The target surface in question ran along the edge of a small beta sheet and over the neighbouring loops, mixing hydrophobic side chains with charged ones. It belonged to an RCC1 domain-containing protein from Clostridioides difficile, possibly a single domain of it, and the design was a 78-residue minibinder. None of this was tested at the bench: structures and changes in binding alike came from computer prediction.

Target sequence: GSSSYGQLGLGDTAGKRVFTRMNVENIKDVVCGKMHVVVLKNDGTVWNSGNNSNGQLGLGDTTNRNVFTKVDIDNVKDVICGSSHTFIIKNDDTVWACGLNTSGQLGLGDTTNKNVFTKVDIDNVK

Starting binder: DEEERRAMLRAFSRAAALLHVVRRRGQSVTVTFADDDDDDFDFEALKRATEEVARRAESLGTDDIDELRRFFEELLAE

A model of the two together, with the target as the first chain:
Amino acid sequence: GSSSYGQLGLGDTAGKRVFTRMNVENIKDVVCGKMHVVVLKNDGTVWNSGNNSNGQLGLGDTTNRNVFTKVDIDNVKDVICGSSHTFIIKNDDTVWACGLNTSGQLGLGDTTNKNVFTKVDIDNVK
Amino acid sequence: DEEERRAMLRAFSRAAALLHVVRRRGQSVTVTFADDDDDDFDFEALKRATEEVARRAESLGTDDIDELRRFFEELLAE
């Protein structure tokens, strides 16, 4: 018998090309920081690439991404970038932030960088 | 220093590639650049360069964002 023949992609070629070529038909906005790019899609999902040394991609680490990578958030209606940080606004009007924070630029009341999108408490903003 | 400049070129090239592909598909997409306190960085110039490079690449027939990004990255590194 044969254990596996590896489908060499005749039936999968179109699917692989679509997956490899990120779906651009649902893009609402492209927002750029100094070294990273954030894509907001019409379905409320966010996809990031670029520098992540300060956690500005919100992916739970500080590893750069050379392909657009989906962030584990949804219901996003707007994105705003600083040079090395990212803000999102969700459909319920809450604001979430990640990235460089050594000058308190995320508005979270501290100076610790965030590598996951962290909810901004407006009452803590000084 | 060279690593930071390369990272900026990659980000810029990705934005240009996305703008190129979206325009070839007839979609209307807004591209917005940061406008914060980074006095050492001219985001308006970056925005204009991104849009110009995407227009100059109008004749490219590919929708592969990674190939377009590499092309723009090489072009802009010169």

Each candidate was built on, and compared with, the best design up to that point, which I call the template. Residues below are the binder's unless marked as the target's. The starting design, the first template, could not be placed reliably on the target.

A7V/V29M gave a poorer predicted binder. Ala7 in the first helix and Val29 in the loop after it both became larger hydrophobic residues. Neither design had a dependable pose, so there were no contacts to explain the drop.

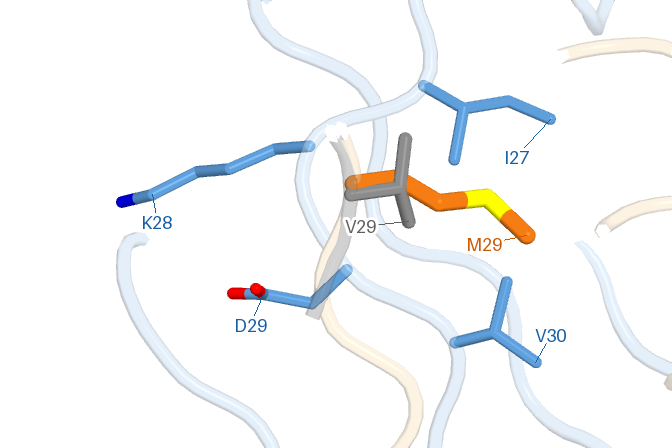
V29M near target Ile27, Lys28, Asp29 and Val30, with the old side chain in gray, the new one in orange and the target's residues in blue. Dashes in these pictures mark polar contacts in a single prediction; the discussion ignores those that don't recur across predictions.

With A11F/F43I, the predicted effect was negative. This candidate added an aromatic ring to the first helix and removed one from the second. Its position on the target was uncertain too, leaving the cause unknown.

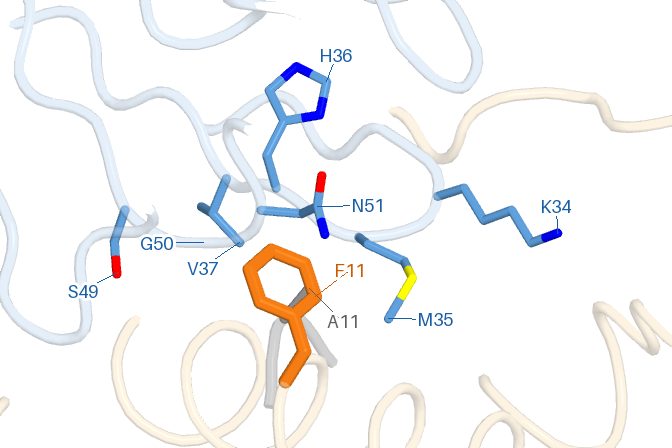
A11F with target Lys34 to Val37 and Ser49 to Asn51.

V29I/T32S left predicted affinity about the same, so the template stayed. The model did now show contacts: Ile29 lay against target Ile27 and Lys28, while Ser32, in the binder's strand, made backbone-to-backbone hydrogen bonds with target Val30 and Cys32. That is how a strand joins the edge of a sheet, though here it brought no clear gain.

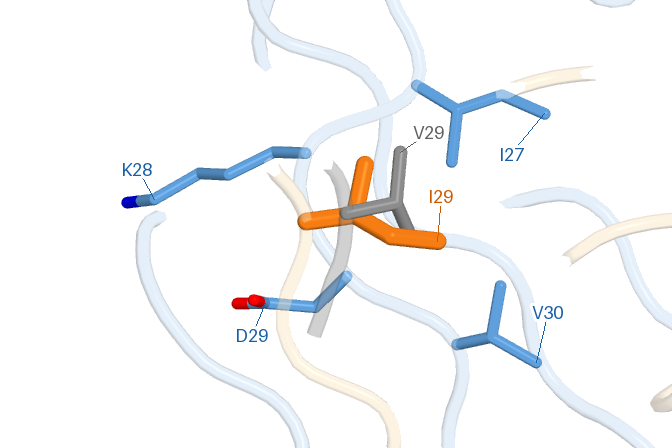
V29I beside target Ile27 to Val30.

L18V/I65L made little predicted difference. These were conservative hydrophobic swaps in the first and third helices, and the binder still had no settled placement.

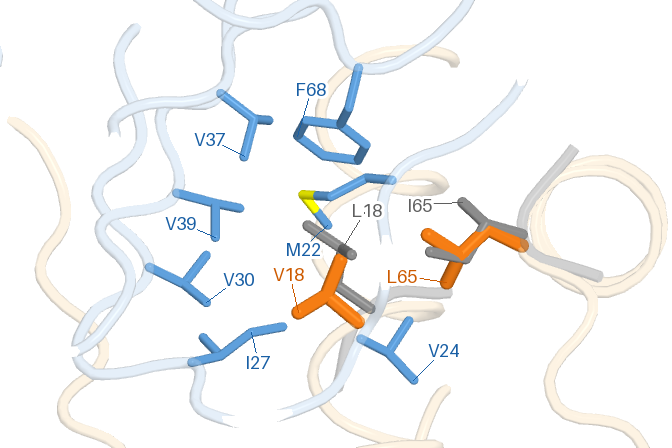
L18V/I65L, shown with target residues including Met22, Val24, Ile27 and Phe68.

L18D/D66Q was predicted to bind more weakly. It put a charge in place of a leucine in the first helix and removed a charge from the third. Losing a hydrophobic side chain may have hurt, but no trustworthy pose was available to support that.

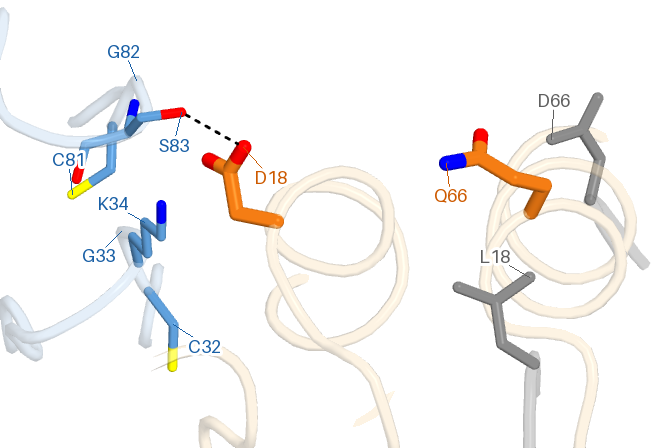
L18D/D66Q with target Cys32 to Lys34 and Cys81 to Ser83, the old binder superimposed on the new pose.

For V22F/D64Q, the predicted effect was roughly neutral. A ring in the first helix and an uncharged amide in the loop before the third left the binding mode unresolved.

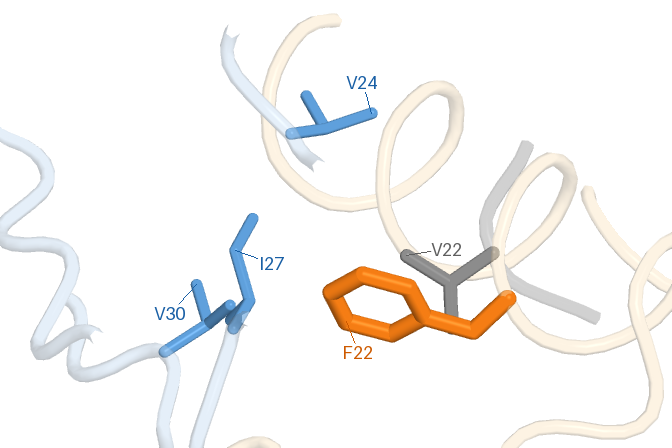
V22F near target Val24, Ile27 and Val30.

R14M/T32R was a better predicted binder and became the template. Where the starting design had offered no reliable contacts, Met14 in the first helix now rested against target Ser49, Val67 and Phe68, a largely nonpolar patch that plausibly suited methionine better than arginine. Arg32 paired its backbone with target Val30 and Cys32, as serine had. It also formed salt bridges with target Asp29 and Asp78, touched target Val31 and hydrogen-bonded to the backbone of target Val79. Both replacements made chemical sense, and their shares of the gain could not be separated.

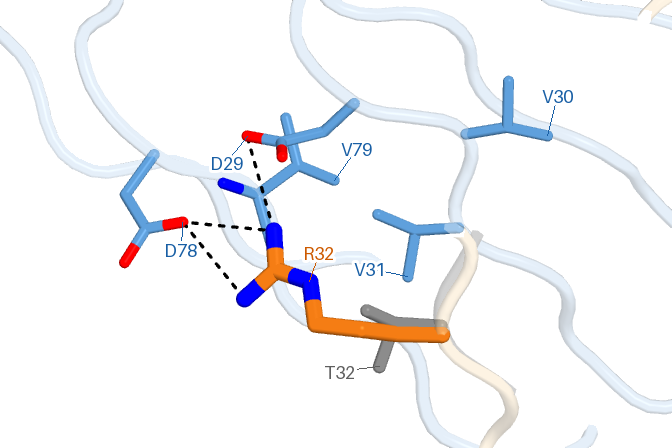
T32R with target Asp29, Val30, Val31, Asp78 and Val79.

Predicted affinity was far lower for A15N/F33N. In the template, Ala15 of the first helix grazed target Cys32 and Val37, and Phe33 of the strand leaned on that same cysteine. With asparagine at both positions, the model could no longer place the binder reliably. Polar amides were probably a poor match for this hydrophobic spot, although either could have been responsible.

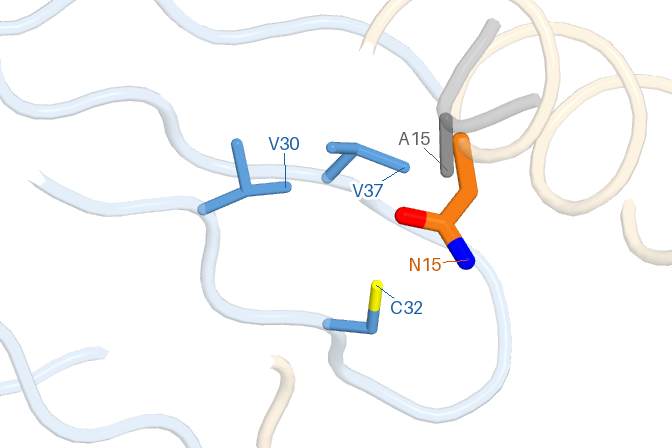
A15N beside target Val30, Cys32 and Val37.

R25Q/D64R was predicted to bind about as tightly as the template and was not kept. Arg25 in the first helix had formed a salt bridge with target Glu25, and Asp64 another with target Arg17. Gln25 only brushed target Val24 and Glu25, and Arg64 made no lasting contact. The pose shifted, and Gln27 gained a hydrogen bond to the backbone of target Asn26. Those salt bridges seemed dispensable, at least when the binder could readjust.

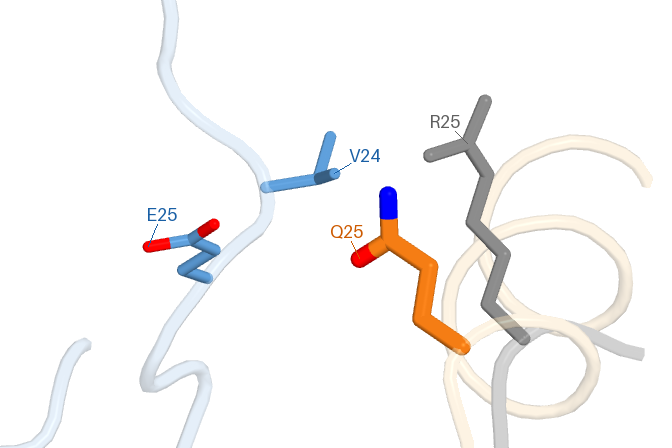
R25Q near target Val24 and Glu25, with the old binder overlaid on the new pose.

A11Q/M14Q lowered predicted affinity. Gln11 kept alanine's contacts with target Met35 and His36 and added a hydrogen bond to the backbone of target Gly50. Gln14 hydrogen-bonded to target Ser49 and the backbone of target Asn66 and still touched target Phe68, but lost methionine's contact with target Val67. Ala7 also parted from target Met35. Polar groups give up water when they enter an interface, so the new hydrogen bonds may not have repaid the lost hydrophobic contact.

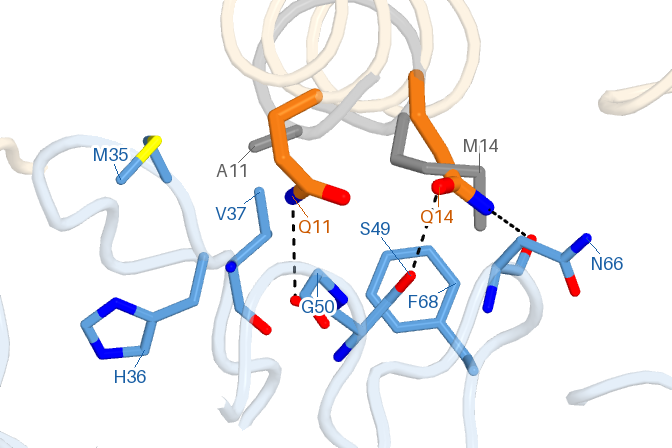
A11Q/M14Q among target residues including Met35, His36, Ser49, Gly50, Asn66 and Phe68.

The predicted effect of V29N/F43L was negative. Val29 had sat against target Ile27 and Asp29, and Phe43 had covered target Gly33, Lys34 and Ser83. The candidate had no dependable pose. A polar residue at the first site or loss of the broad ring at the second could have accounted for it.

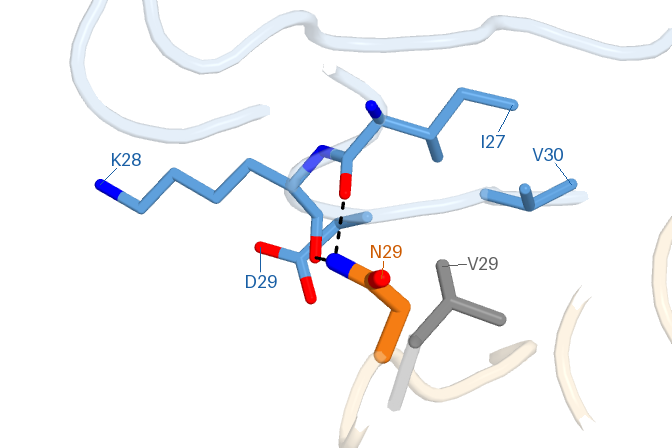
V29N alongside target Ile27 to Val30.

A11M/A34V was a much poorer predicted binder. Ala11 had nestled against target Met35 and His36. Ala34, just past the strand, had made a backbone hydrogen bond with target Cys32 and touched target Gly82. With both enlarged, the placement became uncertain, suggesting limited room at one or both positions.

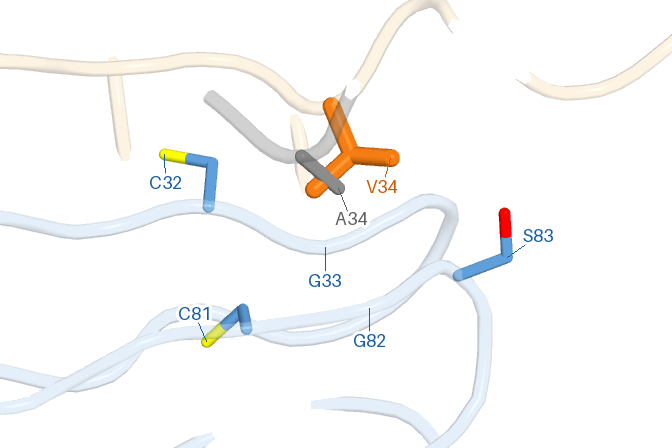
A34V near target Cys32, Gly33 and Cys81 to Ser83.

V21F/R32F was predicted to bind more weakly. Val21 in the first helix had contacted target Val24, whereas Phe21 only skimmed target Gly15. Phe32 preserved the backbone pairing and lay against target Asp29 and Val31, but could not make arginine's salt bridges or its hydrogen bond to target Val79. Thr30 also lost its backbone bond to target Lys28. New contacts from Leu18, Val31 and Ile65 did not make up the difference. The result fitted a preference for positive charge beside the target's aspartates, though V21F may have contributed.

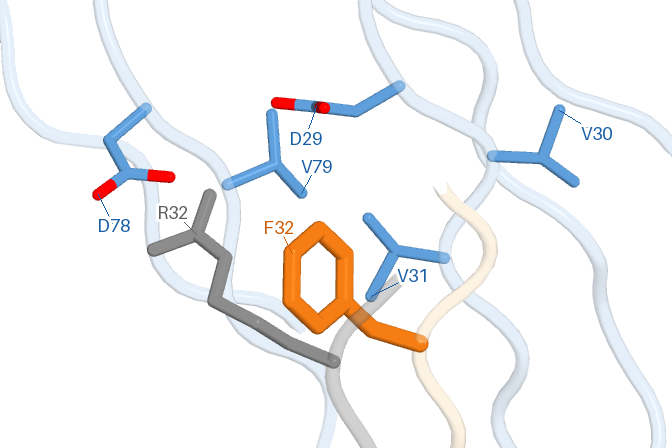
R32F with target Asp29, Val30, Val31, Asp78 and Val79.

With F12H/R69E, predicted affinity was much higher, and this candidate became the template. Phe12 in the first helix had made no steady target contact. His12 settled against target Cys32 and hydrogen-bonded to the backbone of target Gly33 and Lys34, something a phenyl ring cannot do. Met14 gained contact with target Asn66, and Leu18 with target Val24 and Ile27, while Ala7 and Ala11 drew away from target Met35, and Ala11 from target His36 as well. Position 69 in the third helix had no steady contact before or after. Histidine was therefore the likelier cause, but an indirect effect of the charge reversal remained possible.

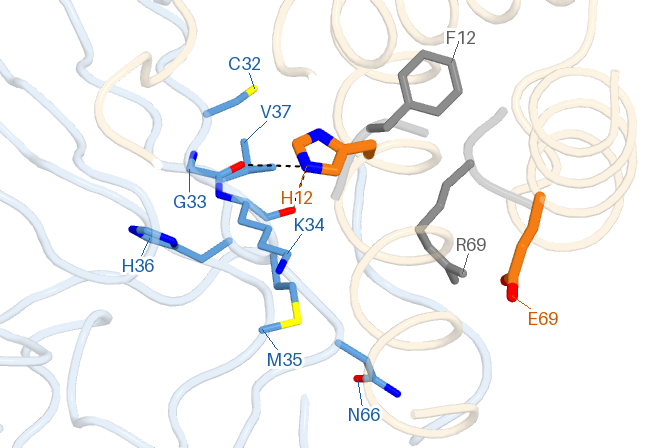
F12H/R69E, shown with target Cys32 to Val37 and Asn66.

A7L/S28E was predicted to bind more tightly and took over as the template. Ala7 had reached only target Asn51; the longer Leu7 also reached target Met35, and Ala11 regained its contact with that methionine. In the loop, Glu28 just grazed target Ile27, as Ser28 had. Better hydrophobic cover of the methionine was a plausible explanation, though leucine was not tested alone.

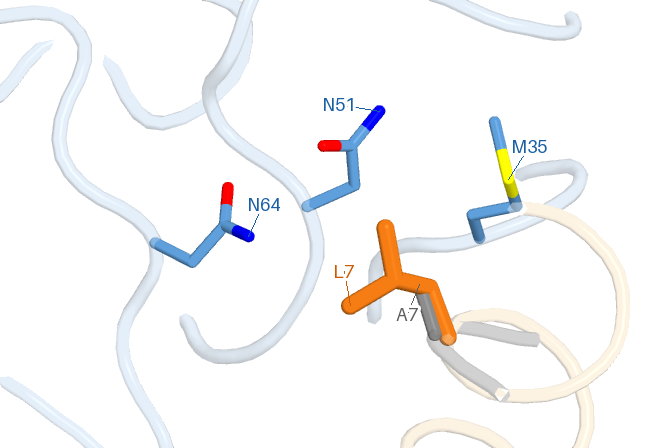
A7L near target Met35, Asn51 and Asn64.

A34I/D63A had a negative predicted effect. Ile34 touched target Cys81 and Gly82 but lacked alanine's backbone hydrogen bond to target Cys32, and Phe43 lost contact with target Ser83. Loop position 63 only brushed the target's N-terminal region with either side chain. Although Met8 gained contact with target Lys34 and Ala11 with target His36, the branched isoleucine may have pried open the end of the strand pairing.

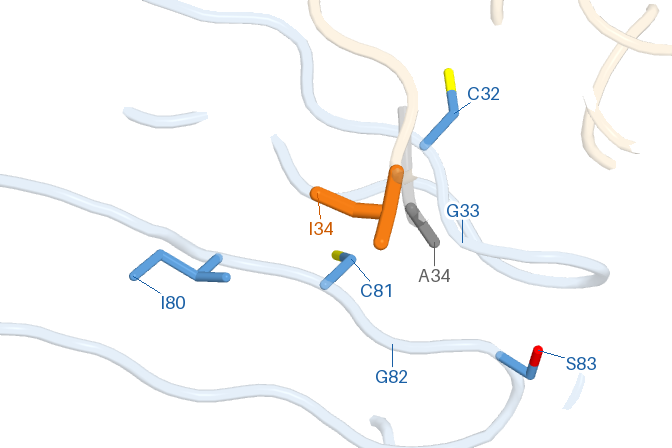
A34I with target Cys32, Gly33 and Ile80 to Ser83.

L7F/A34P made a poorer predicted binder. Phe7 retained leucine's contacts with target Met35 and Asn51 and extended to target Asn64. Pro34 still touched target Gly82, but the backbone bond to target Cys32 was gone. Proline has no amide hydrogen to donate, which made it the more obvious suspect.

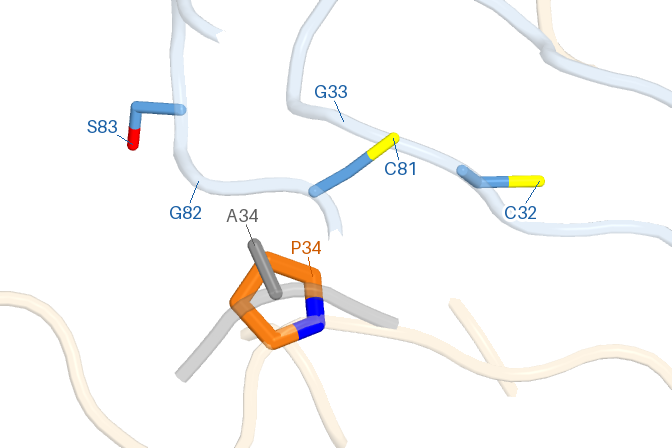
A34P beside target Cys32, Gly33 and Cys81 to Ser83.

M14W/T30V was predicted to bind far more weakly. Trp14 touched target Val67 and Phe68 but lost methionine's contacts with target Ser49 and Asn66. In the strand, Val30 kept the backbone bond to target Val30 but not the one to target Lys28. Met8 also displaced Leu7 as a partner for target Met35. The rigid indole may have fitted less well than flexible methionine, and the shortened strand pairing could have added to the loss.

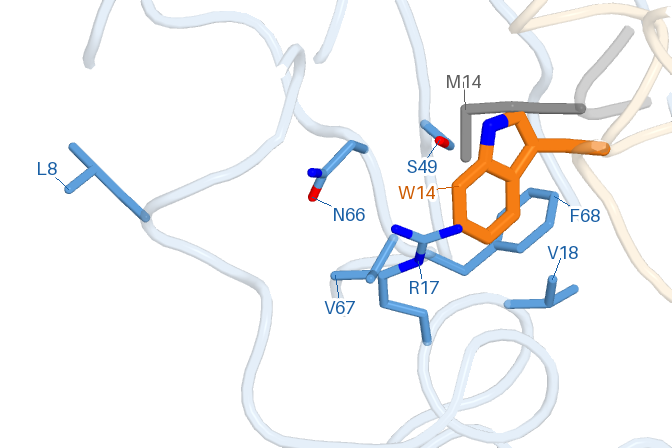
M14W among target residues including Ser49, Asn66, Val67 and Phe68.

For A11L/A34V, predicted affinity was much lower. Leu11 kept alanine's contact with target Met35 and spread to target Ser49 and Gly50, while Met14 lost target Ser49, Asn66 and Val67, as though crowded out. Val34 touched target Cys81 instead of target Gly82 and lost the backbone bond to target Cys32. Met8 reached target Met35 and Val22 reached target Ile27, without rescuing the design.

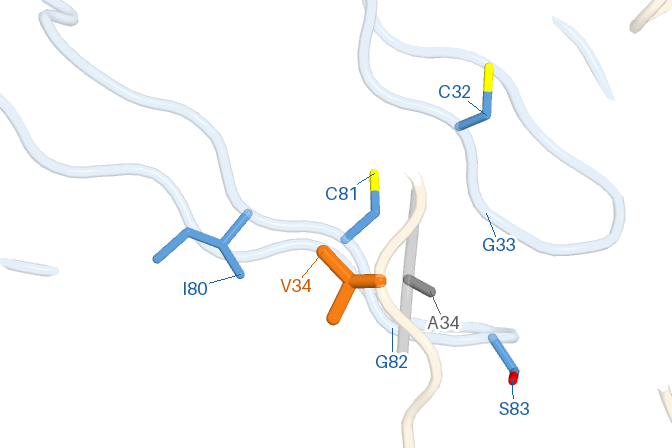
A34V with target Cys32, Gly33 and Ile80 to Ser83.

The best design overall therefore carried A7L/F12H/R14M/S28E/T32R/R69E. It was a far better predicted binder than the start, with a confidently modelled interface.

Final binder: DEEERRLMLRAHSMAAALLHVVRRRGQEVTVRFADDDDDDFDFEALKRATEEVARRAESLGTDDIDELERFFEELLAE

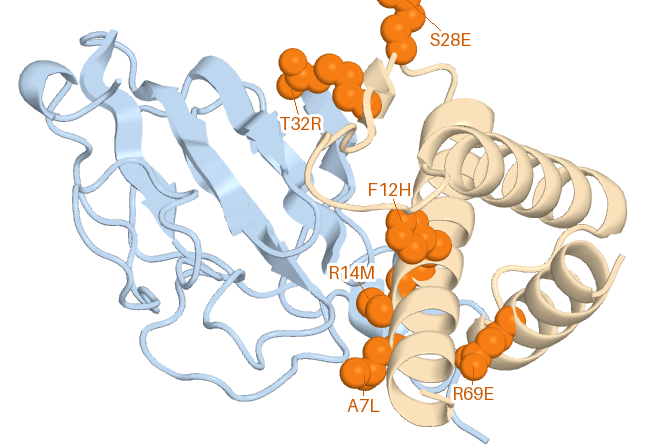
The whole final complex, with the target in pale blue, the binder in pale orange and the side chains that differ from the start as orange spheres.

Taken together, the predictions favored a binder that joined the target's sheet and laid a helix beside it. Thr30, Arg32 and Ala34 supplied backbone pairing along target Lys28, Val30 and Cys32, with arginine's positive charge meeting target Asp29 and Asp78. On the helix, the favored side chains were a hydrophobic Leu7 over target Met35, a hydrogen-bonding His12 at the backbone of target Gly33 and Lys34, and a flexible, nonpolar Met14 against target Val67 and Phe68. Ala15, Leu18, Val29, Phe33 and Phe43 provided further nonpolar contact.

The predictions argued against enlarging Ala11 or Ala34, putting polar amides in the hydrophobic contacts, placing tryptophan at 14 or giving up the charge at 32. Since replacements always came in pairs, these were patterns rather than isolated effects, but extra contacts did not pay off in any candidate that lost part of the backbone pairing.